Single edits to a minibinder against the thioester hydrolase YbgC

The target is the acyl-CoA thioester hydrolase YbgC from Oceanospirillales: MADRVFNWPVRVYYEDTDAGGIVYYVNYLKFMERARTEYLRSLGFDQQALMHDGILFVVRNTAIEYLKPARLDDALDVTVSLSRRGRAGFDMVQSIWRDGEELCKSRVSIACVSANSLKPVGLPVNIRQAMLLSSQDAPSDA

The starting design is an 82-residue minibinder: MVEVREVRPGLYAVRVVMPDPEPERPPGSPDEEATRITRRLQLPSFIERRDGRLVLDLIARSEAEARRAARIAEALARRLAR

Backbone model:
Amino acid sequence: MADRVFNWPVRVYYEDTDAGGIVYYVNYLKFMERARTEYLRSLGFDQQALMHDGILFVVRNTAIEYLKPARLDDALDVTVSLSRRGRAGFDMVQSIWRDGEELCKSRVSIACVSANSLKPVGLPVNIRQAMLLSSQDAPSDA
Amino acid sequence: MVEVREVRPGLYAVRVVMPDPEPERPPGSPDEEATRITRRLQLPSFIERRDGRLVLDLIARSEAEARRAARIAEALARRLAR
């Protein structure tokens, strides 16, 4: 079965680190959120336009495991994969890599909600379809 | 093999298809060669492995960016094919 993984490159800057030059643990979550944002933008959906259309994506829960530290000037690869596609949300698996070494991994549950009421709403068909194509796409020869 | 496609207005996919150099690599880990291309170009990408091939889609926001990325990716991918 084919796996499709979204990759967002990140350079660790001084502002991301503590006095010892190691990334503060909360900044791993920030890198992962940026990658999720860029995943949606890469499918053609920016979050500001979605909110204008009455849709928000909110994190319902996240579980994160810190394996090894990232350091100042590291070149990181932040990955995003869909693990579950629901009618009103989706789950993602994310990892942060340095040269093939996994530094941090997480699972994130995301809900689609009305921007007005903050109650669950169905994922718009165009977004759901784009996510399916991105995770199941084969090279387009036909 | 490198192809440029406008997926949506103003959104381009630069698709690089190459033989999978690490077919036994654990699922979910990024391929080292695809990562090298992605870092060189500083573009977001989708990476997929299937049927002995590695498919890399680099995402660009203009035709000029996509064409430049395609030239660079083609040169890097030729090195992998040797």

The binder's third strand lies alongside a strand near the target's N terminus, making backbone hydrogen bonds with target Val5 and Asn7. On one side of this pairing, the binder meets target Phe6, Trp8 and a helix bearing Tyr39, Ser42 and Leu43. On the other, its first helix and the preceding loop face target Pro9, Asp77, Trp97 and Asp99.

All structures here are predictions, and every outcome is computed from the modelled interface rather than measured. Each mutant is made from the incumbent, the best design so far, and compared with it.

The first mutant has leucine in place of Arg5, a residue in the binder's first strand with no lasting target contact. The edit is predicted to be harmless but brings no gain, so the starting design remains the incumbent. Leucine does not engage the target either, which probably explains the indifference.

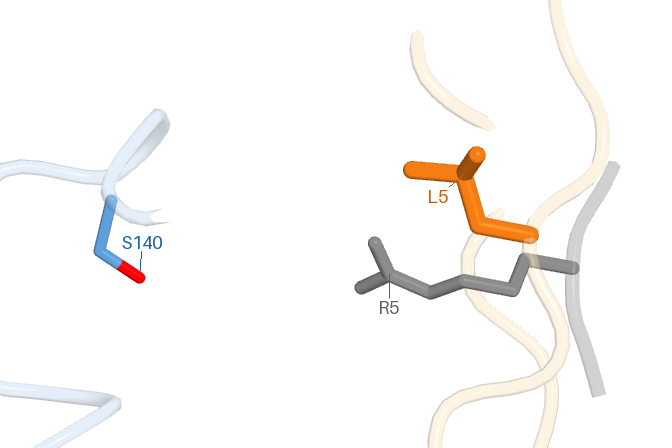
Leucine (orange) in place of binder Arg5 (gray), with target Ser140 in blue. Each close-up shows one of several predicted models, with close polar atoms joined by dashes; the discussion ignores those that don't recur across predictions.

Next comes tyrosine in place of Thr38, which sits in the binder's first helix against target Pro9. Predicted binding is about the same, and threonine stays. The tyrosine rests on target Asn7 and Pro9 and hydrogen bonds to Asn7 and Asp77, but binder Thr35 loses its packing against target Asp77, as does binder Arg39 against target Ala75. The gains and losses may cancel.

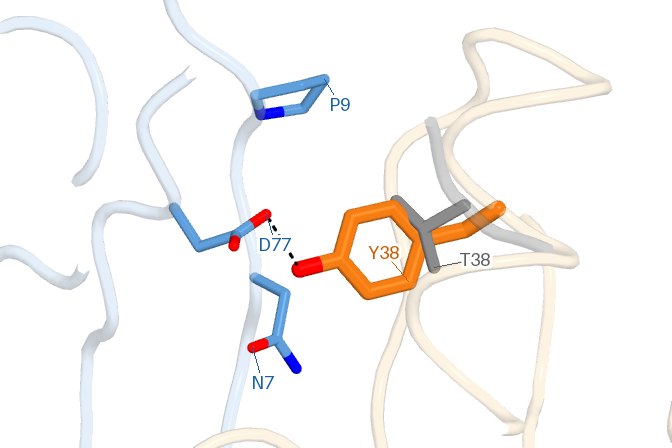
Tyrosine in place of binder Thr38, with target Asn7, Pro9 and Asp77.

In the binder's fourth strand, threonine goes in place of Ile59, which leans on target Ser42. This is predicted to be harmful and is dropped. The mutant has no reliable bound arrangement to inspect, though a smaller, more polar side chain plausibly fits less snugly against the target helix.

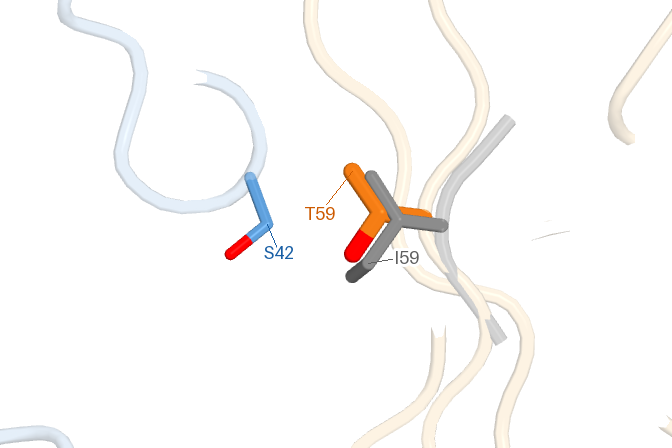
Threonine in place of binder Ile59, with target Ser42.

Alanine in place of Pro27 alters a binder loop residue that has no consistent contact with the target. Predicted binding hardly moves, and the incumbent stands. Alanine finds no partner either, and the interface appears not to depend on proline's rigidity here.

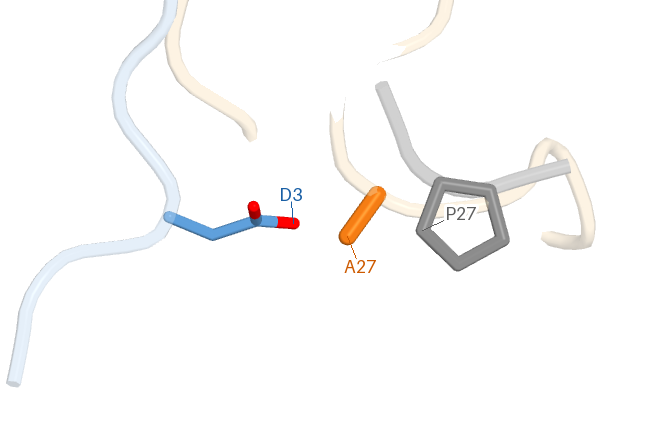
Alanine in place of binder Pro27, with target Asp3.

Binder Phe46, in the third strand, lies among target Arg4, Phe6, Tyr39, Ser42, Leu43 and Ser134. With glutamine in place of Phe46, predicted binding is far weaker, so phenylalanine stays. The mutant cannot be placed on the target with confidence. A flexible, polar amide is probably a poor substitute for a ring in this largely hydrophobic patch.

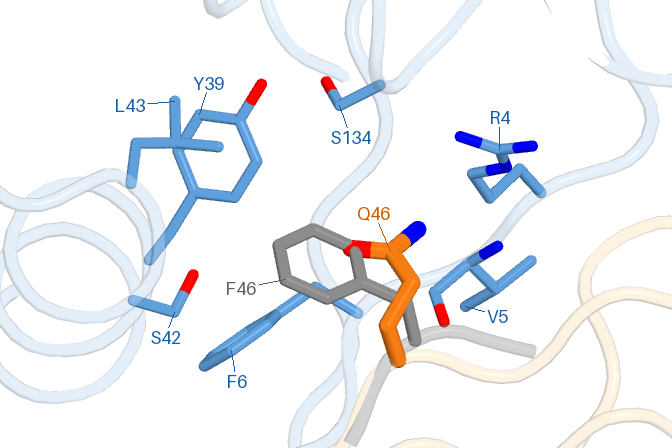
Glutamine in place of binder Phe46, with target residues including Phe6, Tyr39, Ser42 and Leu43.

Another mutant puts arginine in place of Phe46, the binder ring that meets target Phe6, Tyr39 and Leu43. It is predicted to be severely damaging and is discarded. Again no dependable pose emerges. Burying a charge near target Arg4 could be costly, but since neutral glutamine also fares badly, the simpler inference is that the nonpolar ring is missed.

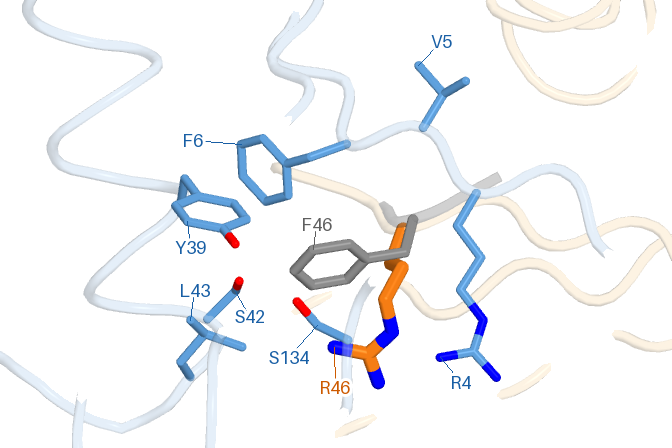
Arginine in place of binder Phe46, with target residues including Arg4, Phe6, Tyr39 and Leu43.

In the binder's second helix, valine goes in place of Ile72, which lies away from the target. The edit is predicted to be tolerated, without displacing the incumbent. Valine is equally out of reach, so the lost methyl group probably matters little to the interface.

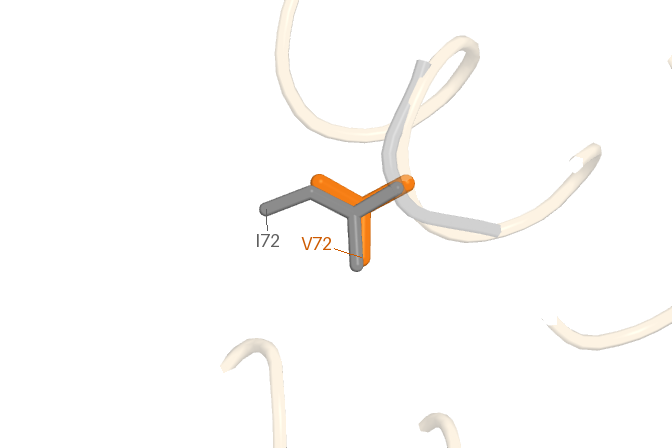
Valine in place of binder Ile72, with no target residue near enough to show.

Isoleucine in place of Arg53 changes a residue in the binder's fourth strand that has no stable target partner. Predicted binding is essentially unchanged, and arginine is retained. Isoleucine also forms no lasting contact, suggesting that neither side chain contributes much.

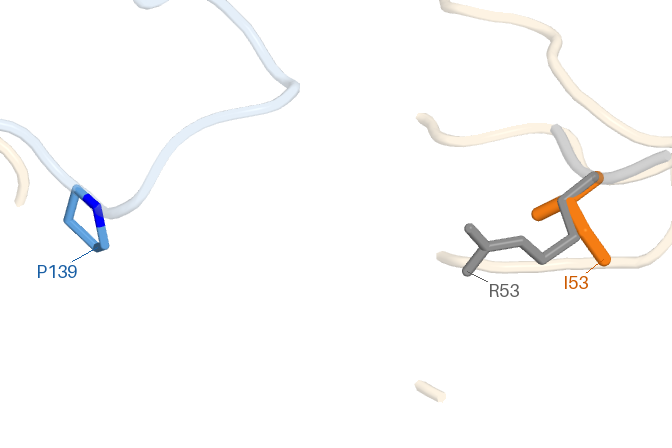
Isoleucine in place of binder Arg53, with target Pro139.

Binder Pro44, in the loop leading into the third strand, rests against target Phe6 and Trp8. Valine in place of Pro44 is predicted to be damaging and is set aside. The mutant's position on the target is uncertain. Valine is also nonpolar, so proline may matter for its shape, which suits aromatic neighbours, or for restraining the backbone where the strand pairing begins.

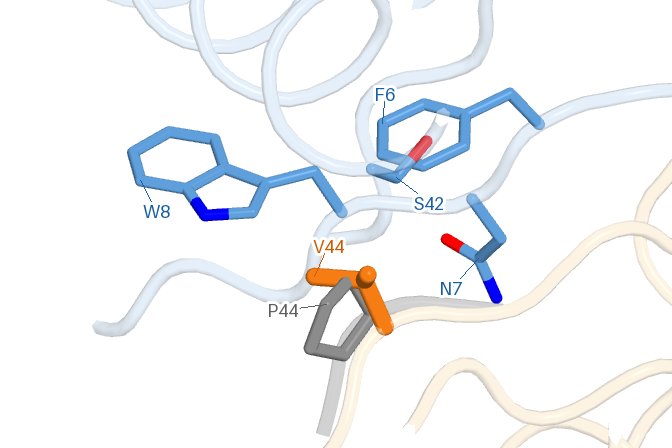
Valine in place of binder Pro44, with target Phe6, Asn7, Trp8 and Ser42.

Back in the binder's first helix, phenylalanine goes in place of Thr35, which touches target Asp77. Predicted binding is stronger, and this mutant becomes the incumbent. The ring spreads across target Asn7, Asp77, Thr79 and Trp97. Binder Arg39 gains packing against target Asp77, while binder Ser29 leaves target Trp97. The broad ring likely covers a surface of the target's sheet that threonine is too small to span.

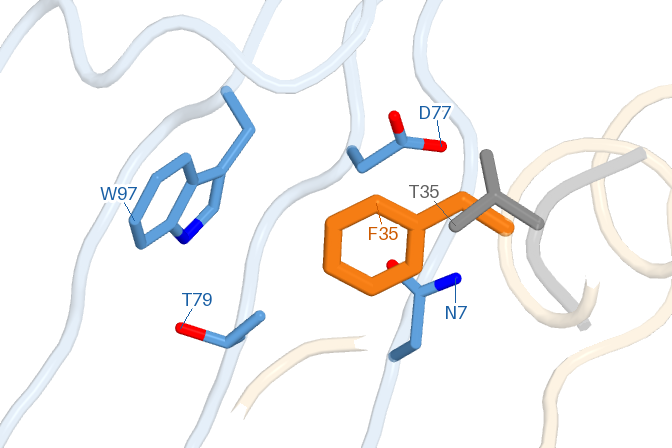
Phenylalanine in place of binder Thr35, with target Asn7, Asp77, Thr79 and Trp97.

In the binder's first strand, Arg8 hydrogen bonds to the backbone of target Leu43 and lies against target Gly44. Lysine in place of Arg8 is predicted to be helpful and is carried forward. The lysine keeps the positive charge but only grazes target Leu43, Gly44 and Phe45, so the contacts do not explain the gain.

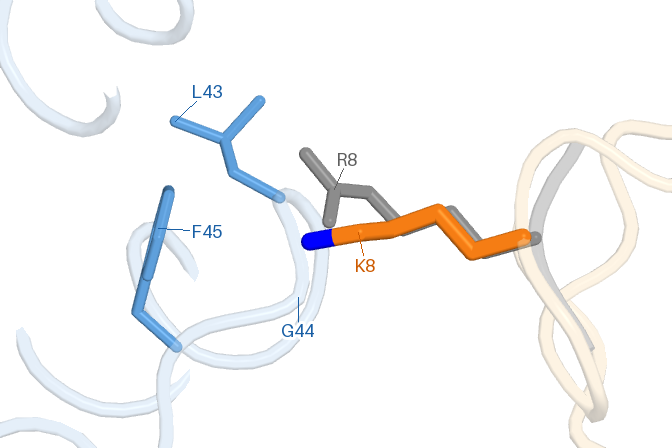
Lysine in place of binder Arg8, with target Leu43, Gly44 and Phe45.

The next mutant has tyrosine in place of Ser45, whose backbone in the binder's third strand pairs with that of target Asn7. Predicted binding is weaker, and the edit is not kept. Tyrosine preserves the backbone bond and adds hydrogen bonds and packing with target Asn7 and Asp77, but the binder shifts. Its Phe35 leaves target Asn7, Thr79 and Trp97 and meets Asp99, while its Arg15 nears the like charge of target Arg4. The tyrosine seems to crowd the surface that binder Phe35 uses, costing more than its own contacts return.

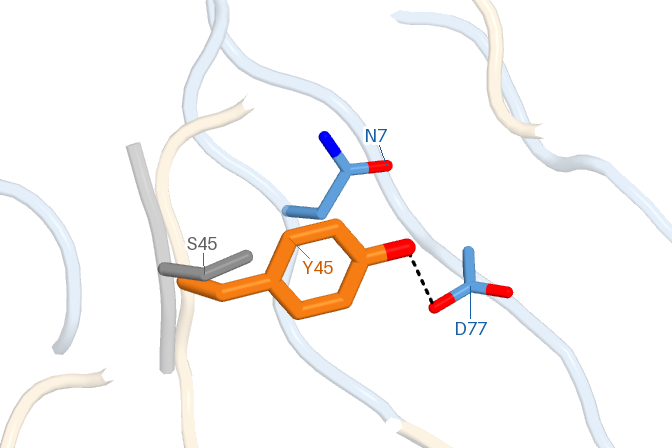
Tyrosine in place of binder Ser45, with target Asn7 and Asp77.

Aspartate in place of Glu32 shortens a side chain in the binder's first helix that touches target Gly100 and hydrogen bonds to its backbone. The edit is predicted to be harmless, though no improvement, and glutamate stays. Aspartate merely brushes target Asp99 and Gly100, which suggests that the lost hydrogen bond is worth little.

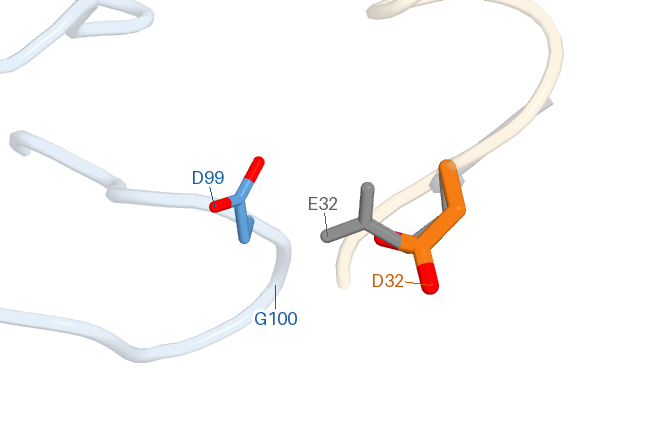
Aspartate in place of binder Glu32, with target Asp99 and Gly100.

Alanine in place of Ser45 removes a hydroxyl from the binder residue paired with target Asn7. This is predicted to be advantageous, and the mutant takes over as incumbent. The backbone bond persists. Binder Thr38 now hydrogen bonds to target Asn7, while it and binder Gln42 come off target Pro9. Taken with the tyrosine result, this suggests that the position works through its backbone and that a small side chain leaves room for its neighbours.

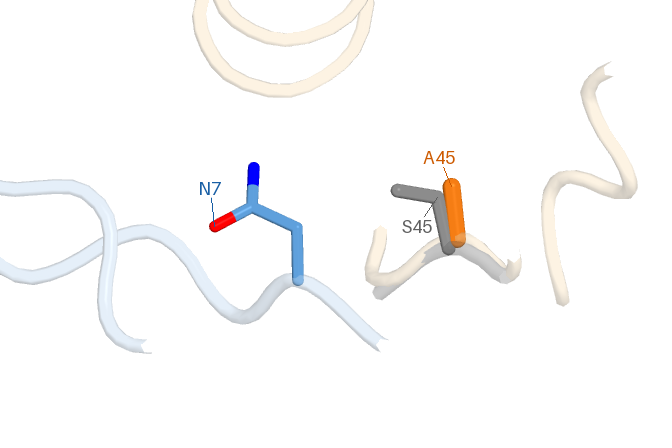
Alanine in place of binder Ser45, with target Asn7.

Isoleucine then goes in place of Phe35, the binder ring lying across target Asn7, Asp77, Thr79 and Trp97. The edit is predicted to be harmful, so phenylalanine remains. Like the original threonine, isoleucine reaches only target Asp77, and binder Thr38 loses its hydrogen bond to target Asn7. Hydrophobicity alone appears insufficient without the ring's reach and flat face.

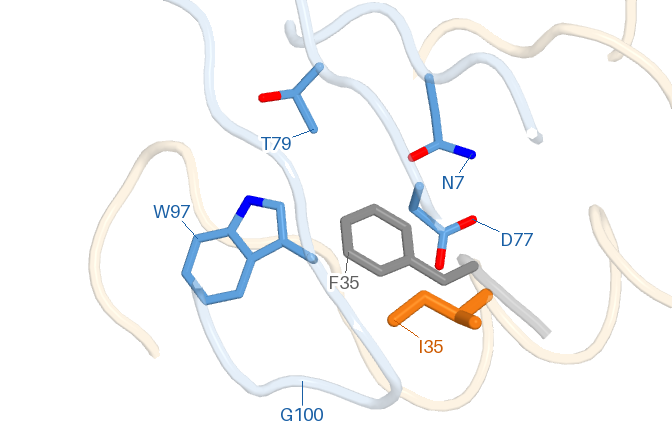
Isoleucine in place of binder Phe35, with target Asn7, Asp77, Thr79, Trp97 and Gly100.

The binder's own Leu43 sits in a loop, in glancing contact with target Pro9. With phenylalanine in place of Leu43, predicted binding is weaker, and the incumbent holds. The ring only skims target Asn7 and Pro9, while binder Glu48 loses its salt bridge to target Arg4. The added bulk may disturb the adjoining strand without gaining useful packing.

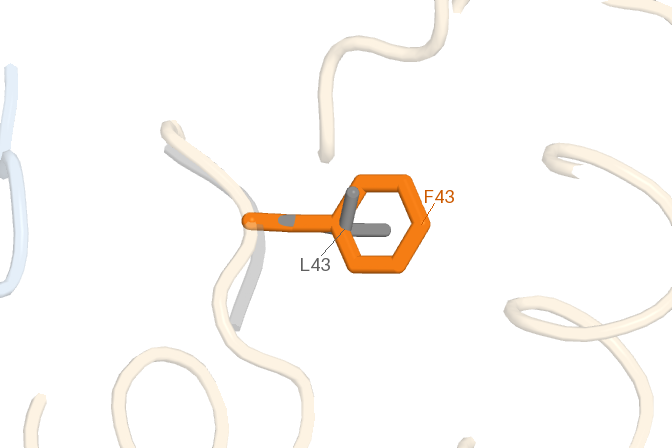
Phenylalanine in place of binder Leu43, with no target residue drawn.

Serine in place of Thr38 trims a methyl group from the binder helix residue that now hydrogen bonds to target Asn7. The edit is predicted to be helpful and joins the incumbent. Serine keeps that bond, and elsewhere binder Arg61 settles against target Arg41. These contacts do not clearly account for the gain. Serine may form the bond more comfortably, but bulky tyrosine is tolerated here in the starting design, so size alone is an unlikely explanation.

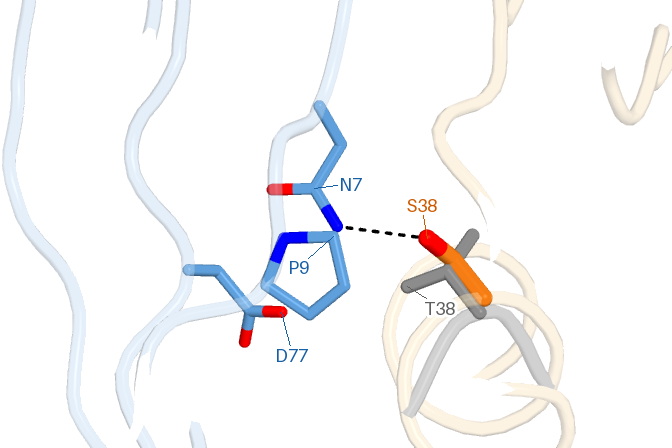
Serine in place of binder Thr38, with target Asn7, Pro9 and Asp77.

The best design overall carries lysine in place of Arg8, phenylalanine in place of Thr35, serine in place of Thr38 and alanine in place of Ser45. Its predicted binding is far stronger than that of the starting design, and its interface is modelled with confidence.

Its sequence is: MVEVREVKPGLYAVRVVMPDPEPERPPGSPDEEAFRISRRLQLPAFIERRDGRLVLDLIARSEAEARRAARIAEALARRLAR

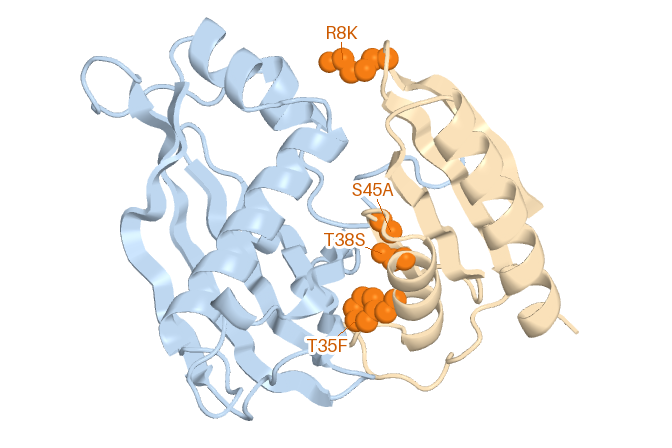
The whole final complex, with the target in pale blue, the binder in pale orange and the edited side chains as orange spheres.

For this target, the predictions favor a binder strand that pairs with target Val5 and Asn7 through the backbones of binder positions 47 and 45, with a side chain as small as alanine at 45. They favor an aromatic ring on each side of that pairing: binder Phe46 against target Phe6, Tyr39 and Leu43, and binder Phe35 across target Asn7, Asp77, Thr79 and Trp97. In support, they prefer binder Pro44 against target Phe6 and Trp8, binder Ile59 against target Ser42, and binder Ser38 bonded to target Asn7. Lysine is preferred at binder position 8, where it hydrogen bonds to the backbone of target Gly44 in the final model. That model also has salt bridges from binder Arg39 to target Asp77 and Asp99, binder Glu48 to target Arg4, and binder Arg50 to target Asp141, though no mutant tests them directly.

The predictions argue most strongly against a polar or charged residue at binder position 46. They also disfavor bulky rings at 43 and 45, short branched side chains at 35, valine at 44 and threonine at 59. Edits to binder residues that make no lasting target contact leave predicted binding about where it is.